An aspartate in a loop of the target sits beside a nonpolar patch between helices, and two loops of a nanobody (VHH) reach in to form hydrogen bonds with it. The target is a bacterial nucleotidyltransferase substrate binding protein like protein. Every structure here is predicted, and every effect comes from a computed assessment of the interface, not from a measurement.

Target sequence: MYDLSLLKEKLQQINDALSRIEKRSSAVKAPADFMKTDANQDKLDAIAMLLIAIGESFKKIDKETEGSFLKKYPEIDWKGVIGVRHVLAHDYFDIDVEEIYKICKQDIPVLRKVISRMLSEMK

Starting nanobody: QVQLVETGGGLVQPGGSLRLSCTASGYTFSFYSMNWVRQAPGKGLEWLSGISSDGDYTYYVDSVKGRFTISRDNAKNTLYLQMNSLQPDDTAVYFCARGSWVVPDTEDFAYWGQGTQVTVSS

Computed backbone of the complex, before any changes:
């Protein structure tokens, strides 16, 4: 079922999205900062959209690999990553800035390292 | 609103056992890893144990390995900590805390409960 070149391409796309999240969150120093200006709210909206796309992309990877790929990397809670849309858009208009801030500052850097390792191991 | 409510604390003699529960509401419990942390009198927070969102992976600090068992029931939105062979230095307020994508998530919890007191004394 899974094509290694397509899997590599999806992982590269996810890595690019993660880089865009890190860039947009770099000046945010506290969760409340997301709500202080229109520009920061635009960053929050973009980050939420990118996180949802990342979650859906990992969901597709997991389905296409029949659960055999992501489980090799248990330091990431993949059910949580895949289900991120339920964290972010719980009420569709009630974004959890505390969780997004934690994801941006603590989780994204670790996930990027895991993806780099995935890509190197697929050579 | 995310709410975490710990129950099951109390007074117990050394060598005794307690089971703590943490009931979660206001979010989809099954998408988050969960943790137990404690704060002894006059001390900082100490991470004790973590469990992945599906329950398949568990982690413990060395001082509680073999004595404490973390578990969860996603159908009941409940996290558990079985504590055996309790000693006086286990006396603390025990908190459950919502984790993140990294397992174990040992620091900087955004959501945690008000805690339940465990006192171990003869």

Residues are numbered sequentially along each chain, not by an antibody convention. The aspartate is target D77, which bonds with binder S53 in CDR2 and, backbone to backbone, with binder W101 in CDR3. Binder F31 and Y32 in CDR1 rest on the helices, and binder R98 forms a salt bridge with target E99. Each candidate is built from and compared with the reference, the best design so far, which at first is the starting nanobody.

The first candidate carries V103M in CDR3 and is predicted to boost binding greatly. Valine makes a backbone-to-backbone hydrogen bond with target E75 and leans on target D77. Methionine keeps both and also packs against E75, probably because its longer, flexible chain can lie along this loop. Other CDR3 residues gain hydrogen bonds to target Q106 and K102. This candidate becomes the reference.

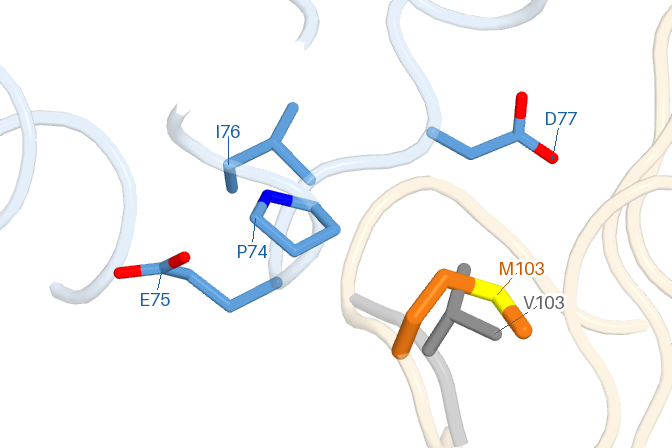
Binder V103M beside target P74, E75, I76 and D77, with the old side chain in gray, the new one in orange and target residues in blue. In every panel, a dashed line is a polar contact in that particular model; the description keeps to bonds found in a majority of the models.

Combining D54S in CDR2 with M103Q makes the modelled interaction much weaker. Serine all but loses the aspartate's contact with target K79, while glutamine keeps the backbone bond to target E75 but no longer packs against E75 or D77. Removing a negative charge near a lysine could be costly, as could making position 103 polar, and the pair cannot separate these effects.

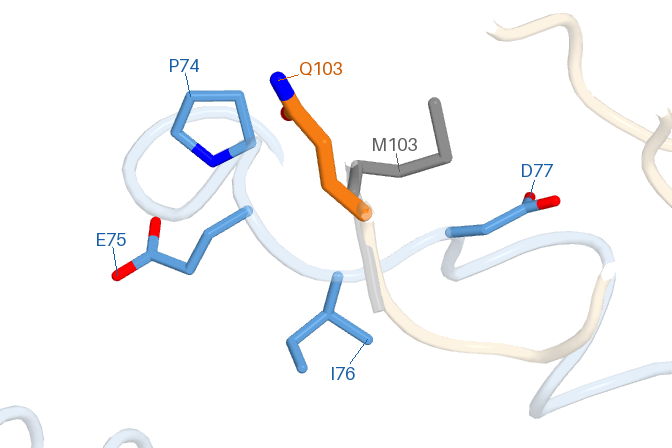
Binder M103Q alongside target residues P74 to D77.

With D108S in CDR3, the candidate scores below the reference. Serine retains the backbone hydrogen bond to target K102 and adds a bond to target Q106. However, binder S100 loses its own bond to Q106, and binder W101 loses contacts with target G80 and D107. The local gain seems to come at the expense of the rest of the loop.

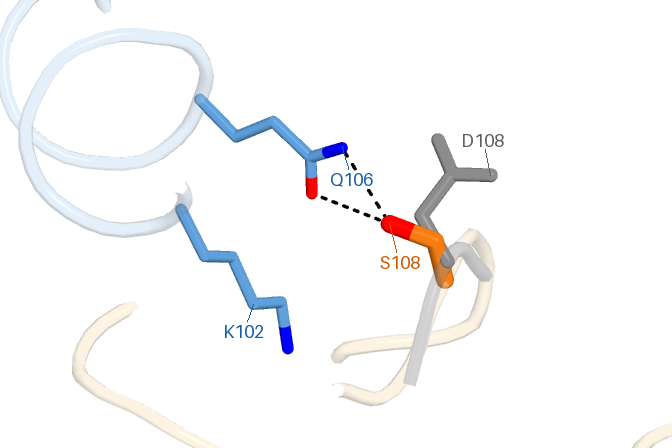
Binder D108S with target K102 and Q106.

T28P, in CDR1, leaves predicted binding about the same. Threonine has no consistent partner, whereas proline rests on target V87, as binder Y32 now does too. Binder S30 gains a backbone bond to target K79, but CDR3 gives up bonds to target Q106 and K102. These shifts may cancel out, and the reference is unchanged.

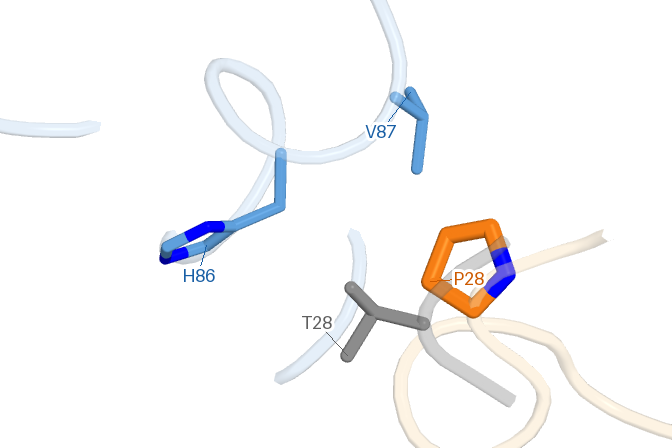
Binder T28P near target H86 and V87.

The CDR3 substitution S100N is predicted to diminish binding. Serine hydrogen bonds to target Q106 and D107; asparagine keeps D107 and trades Q106 for target E99. Further along the loop, binder D105 and E107 lose their bonds to the target, suggesting that the larger side chain disturbs how CDR3 lies.

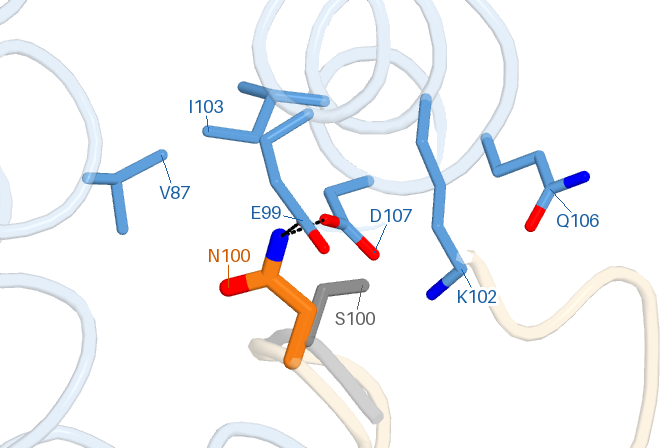
Binder S100N among target E99, K102, I103, Q106 and D107.

A110R, near the end of CDR3, is predicted to destabilize the complex severely. Alanine only grazes target E98, while arginine packs against it and forms a salt bridge. Meanwhile, binder R98 loses a salt bridge with target D96, and binder S100 and D105 lose bonds to target Q106. An attractive new charge pair may cost more than it brings if its neighbors must rearrange.

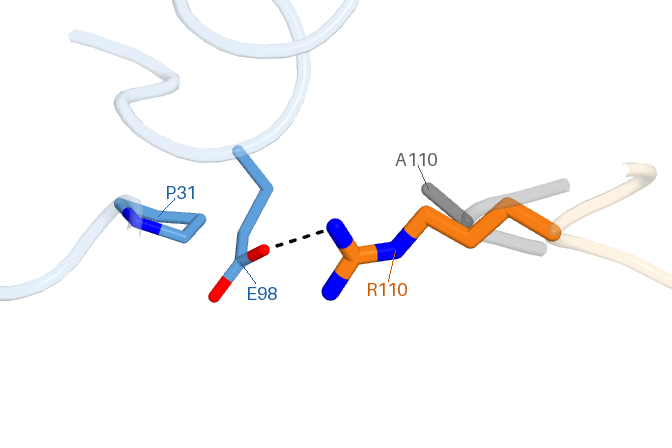
Binder A110R with target P31 and E98.

When T28P is paired with Y57N in CDR2, the modelled interaction gets stronger. Proline brushes target H86 and V87, and asparagine keeps little of the tyrosine's packing against target P74. CDR1 engages more fully, with backbone bonds from binder S30 to target K79 and from binder S33 to target D77, although some CDR3 contacts lapse. Since T28P alone makes little difference, the gain appears to need Y57N, by itself or together with proline. Perhaps removing the ring lets the loops settle differently. Both substitutions enter the reference.

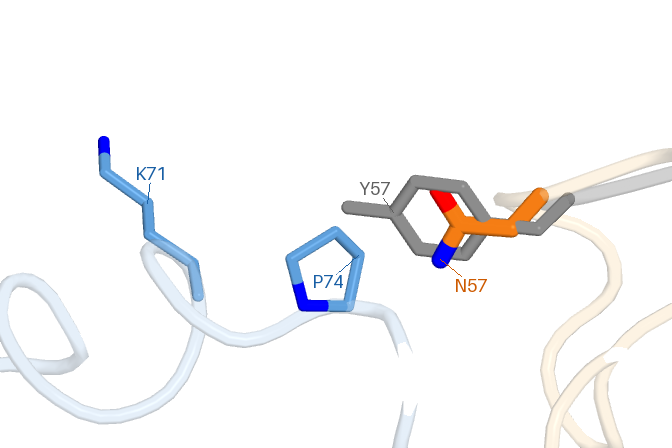
Binder Y57N near target K71 and P74.

A candidate with M103R and E107Y, both in CDR3, scores far below the new reference. Arginine leaves target E75 and D77 for target V110, giving up the backbone bond to E75. Binder position 107 makes no lasting contact as either glutamate or tyrosine. Departure from the target loop is a plausible cause, though an indirect effect of the tyrosine cannot be excluded.

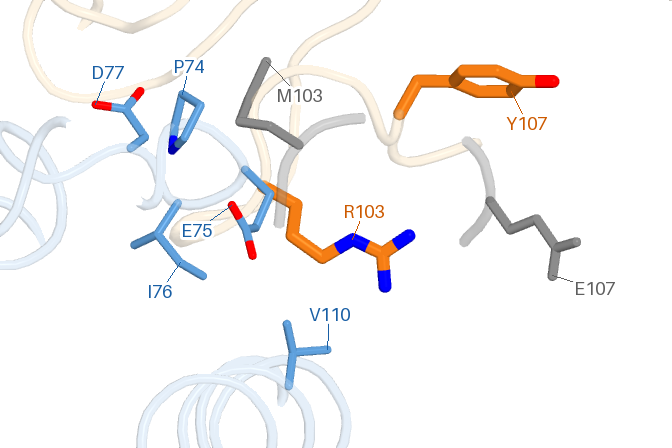
Binder M103R and E107Y, shown with target E75, D77 and V110.

S53R in CDR2 is predicted to diminish binding sharply. Serine holds target D77 through both its backbone and its hydroxyl. Arginine might seem a natural partner for an aspartate, but its placement is too uncertain for contacts to be described. It is probably too long for a spot where a small residue bonds at close range.

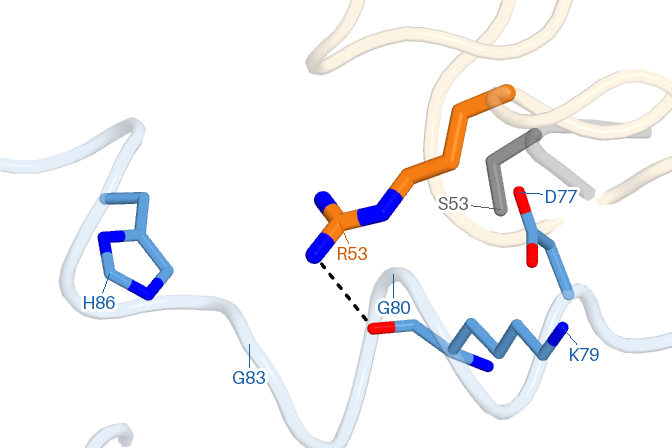
Binder S53R with target D77, K79, G80, G83 and H86.

S30E in CDR1 is predicted to stabilize the complex. Serine meets target K79 through a backbone hydrogen bond, whereas glutamate packs along the lysine and forms a salt bridge with it. Binder D54 also settles against K79, so the positive side chain is flanked by acidic partners, a likely source of the gain. The reference now includes S30E.

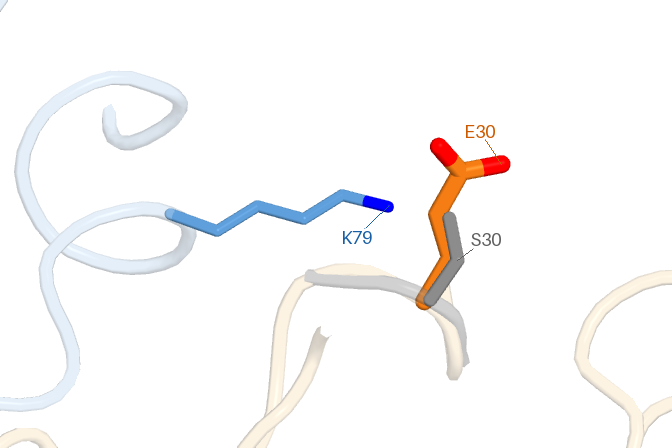
Binder S30E next to target K79.

With P28H in CDR1 and W101F in CDR3, the modelled interaction gets far weaker. Histidine rests on target V87 as proline does. Tryptophan spreads across target G80, V81, V84, I103, D107, I108 and L111; phenylalanine keeps the backbone bond to target D77 but falls short of I108 and L111. The salt bridge from binder E30 also disappears. An underfilled hydrophobic pocket is the likeliest explanation, but neither substitution is tested alone.

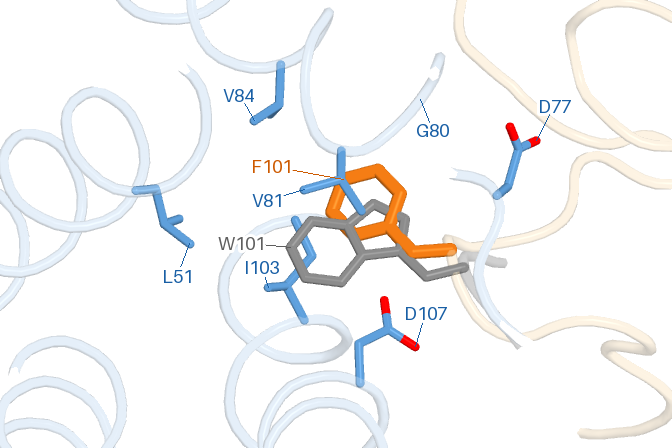
Binder W101F among target L51, D77, G80, V81, V84, I103 and D107.

The Y32I candidate, altered in CDR1, scores below the reference. Tyrosine touches target V87 and E99 and hydrogen bonds to the glutamate, while isoleucine retains only V87. This boundary between nonpolar and charged surface seems to suit a ring tipped with a hydroxyl.

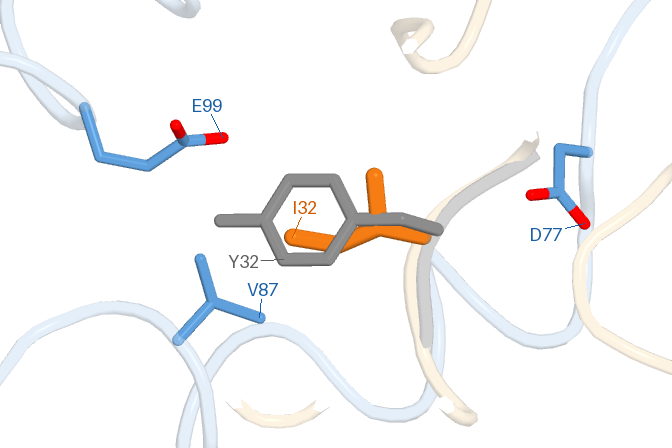
Binder Y32I with target D77, V87 and E99.

At the base of CDR3, R98N is predicted to destabilize the complex. The salt bridge with target E99 becomes a hydrogen bond from a neutral amide, and binder Y32 loses its bond to the same glutamate. A new bond from binder Y111 to target D96 apparently cannot make up for arginine's charge and reach.

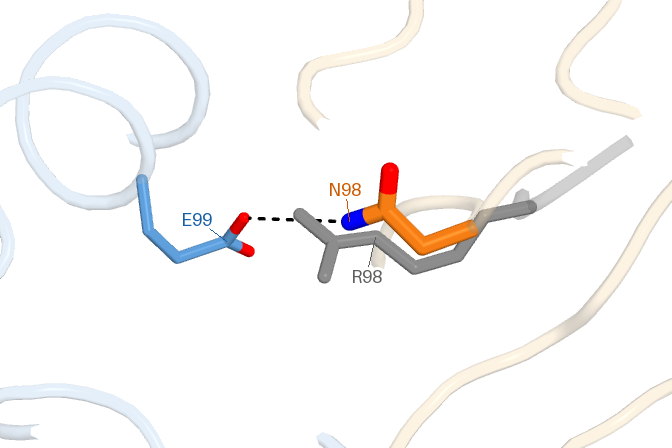
Binder R98N beside target E99.

V102N in CDR3 scores about level with the reference. Both side chains lie against target V110, and no other contacts shift. The position appears to accept a modest polar residue about as readily as a nonpolar one. The reference keeps valine.

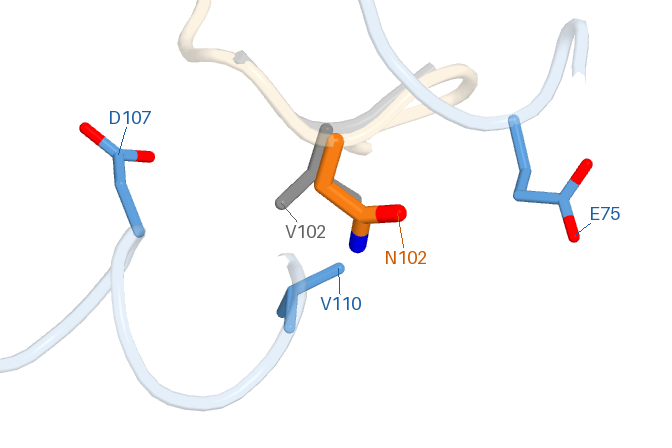
Binder V102N with target E75, D107 and V110.

Together, the CDR3 substitutions S100Y and M103I are predicted to diminish binding greatly. Tyrosine abandons the serine's bond to target D107, bonds instead to the backbone of target G80, and packs against target G80, V84, V87 and I103. Isoleucine hardly reaches target E75, losing both the backbone bond and the packing that methionine provides. Either change could be responsible, and broad new contact at one position does not guarantee a better interface overall.

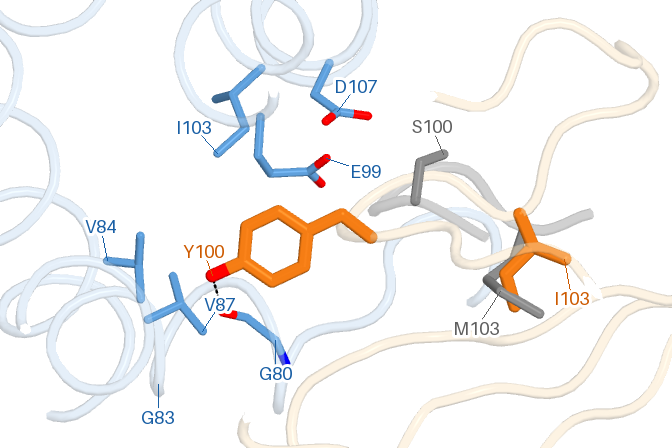
Binder S100Y and M103I, shown with target G80, V84, V87, I103 and D107.

G99R in CDR3 makes the modelled interaction much weaker. Glycine only skims target K102, and arginine finds no stable partner. The telling losses lie further along the loop, where the backbone bonds from binder W101 to target D77 and from binder M103 to target E75 both break, even as other contacts form. Glycine probably permits a loop shape that a bulky residue prevents.

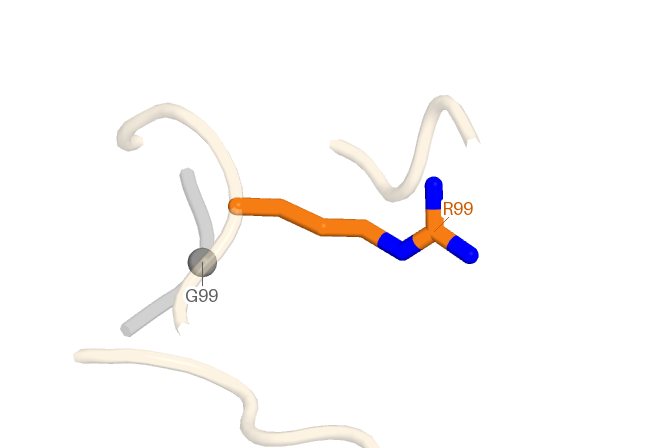
Binder G99R, with no target residue near enough to be drawn.

The candidate bearing F31Q in CDR1 scores far below the reference. Phenylalanine lies across target K79, G83 and H86, whereas glutamine reaches only H86. Binder E30 also loses its salt bridge to K79, and binder D54 its packing there. Because target G83 has no side chain, it likely leaves a shallow hollow in the helix that a flat ring covers well.

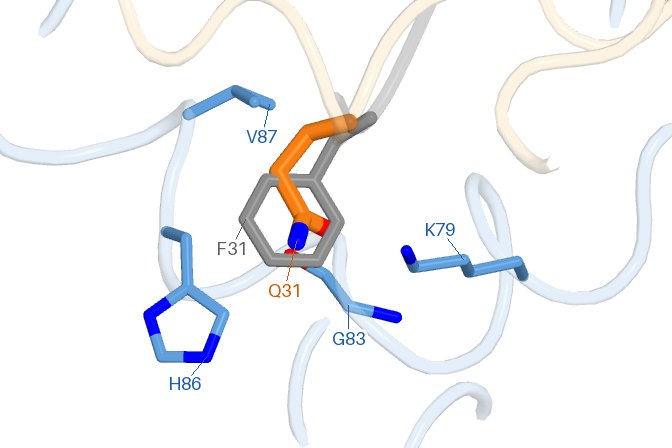
Binder F31Q against target K79, G83, H86 and V87.

S33E, also in CDR1, is predicted to destabilize the complex markedly. Serine's backbone bond to target D77 gives way to a glancing contact, and binder M103 stops packing against target E75 and D77. A larger, negatively charged side chain beside the aspartate plausibly causes both crowding and repulsion, and it is not carried forward.

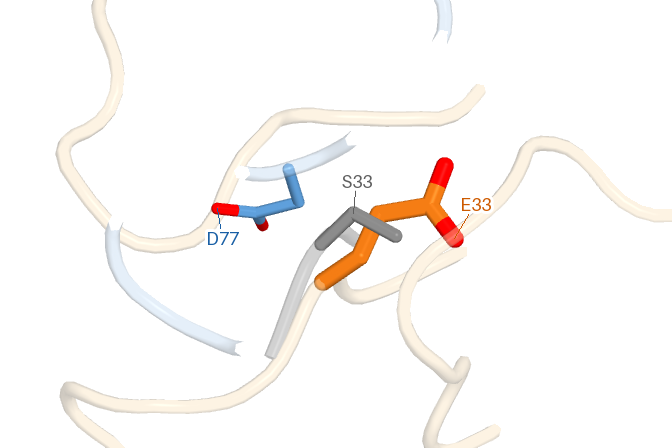
Binder S33E beside target D77.

The best design in the series carries T28P, S30E, Y57N and V103M. It scores far above the starting nanobody, and its interface is predicted with confidence.

Final sequence: QVQLVETGGGLVQPGGSLRLSCTASGYPFEFYSMNWVRQAPGKGLEWLSGISSDGDNTYYVDSVKGRFTISRDNAKNTLYLQMNSLQPDDTAVYFCARGSWVMPDTEDFAYWGQGTQVTVSS

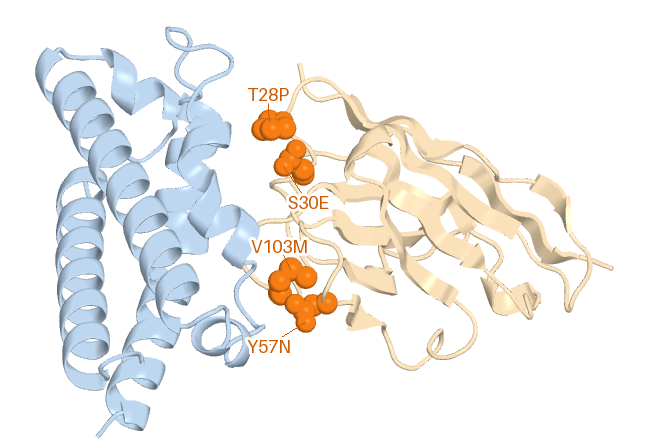
The whole final complex, with the target in pale blue, the binder in pale orange and the side chains that differ from the start as orange spheres.

For this target, the predictions favor a binder that fills the hydrophobic patch between the helices with tryptophan at position 101 and pairs its CDR3 backbone with target E75 and D77. Methionine is the best residue tried at binder position 103, where it lies along that loop. Small residues are preferred in support: binder S33 and S53 at target D77, binder S100 at target D107, and binder G99, probably for loop shape.

Along the helices, the predictions favor aromatic rings at binder positions 31 and 32, with a hydroxyl on the latter, and complementary charges: glutamate at 30 for target K79 and arginine at 98 for target E99. Binder positions 28 and 102 appear more tolerant, and asparagine is preferred to tyrosine at 57 when proline occupies 28. They weigh against arginine at binder positions 53, 99 and 110, an acidic side chain at 33, and new contacts gained at the cost of the backbone bonds to the target loop.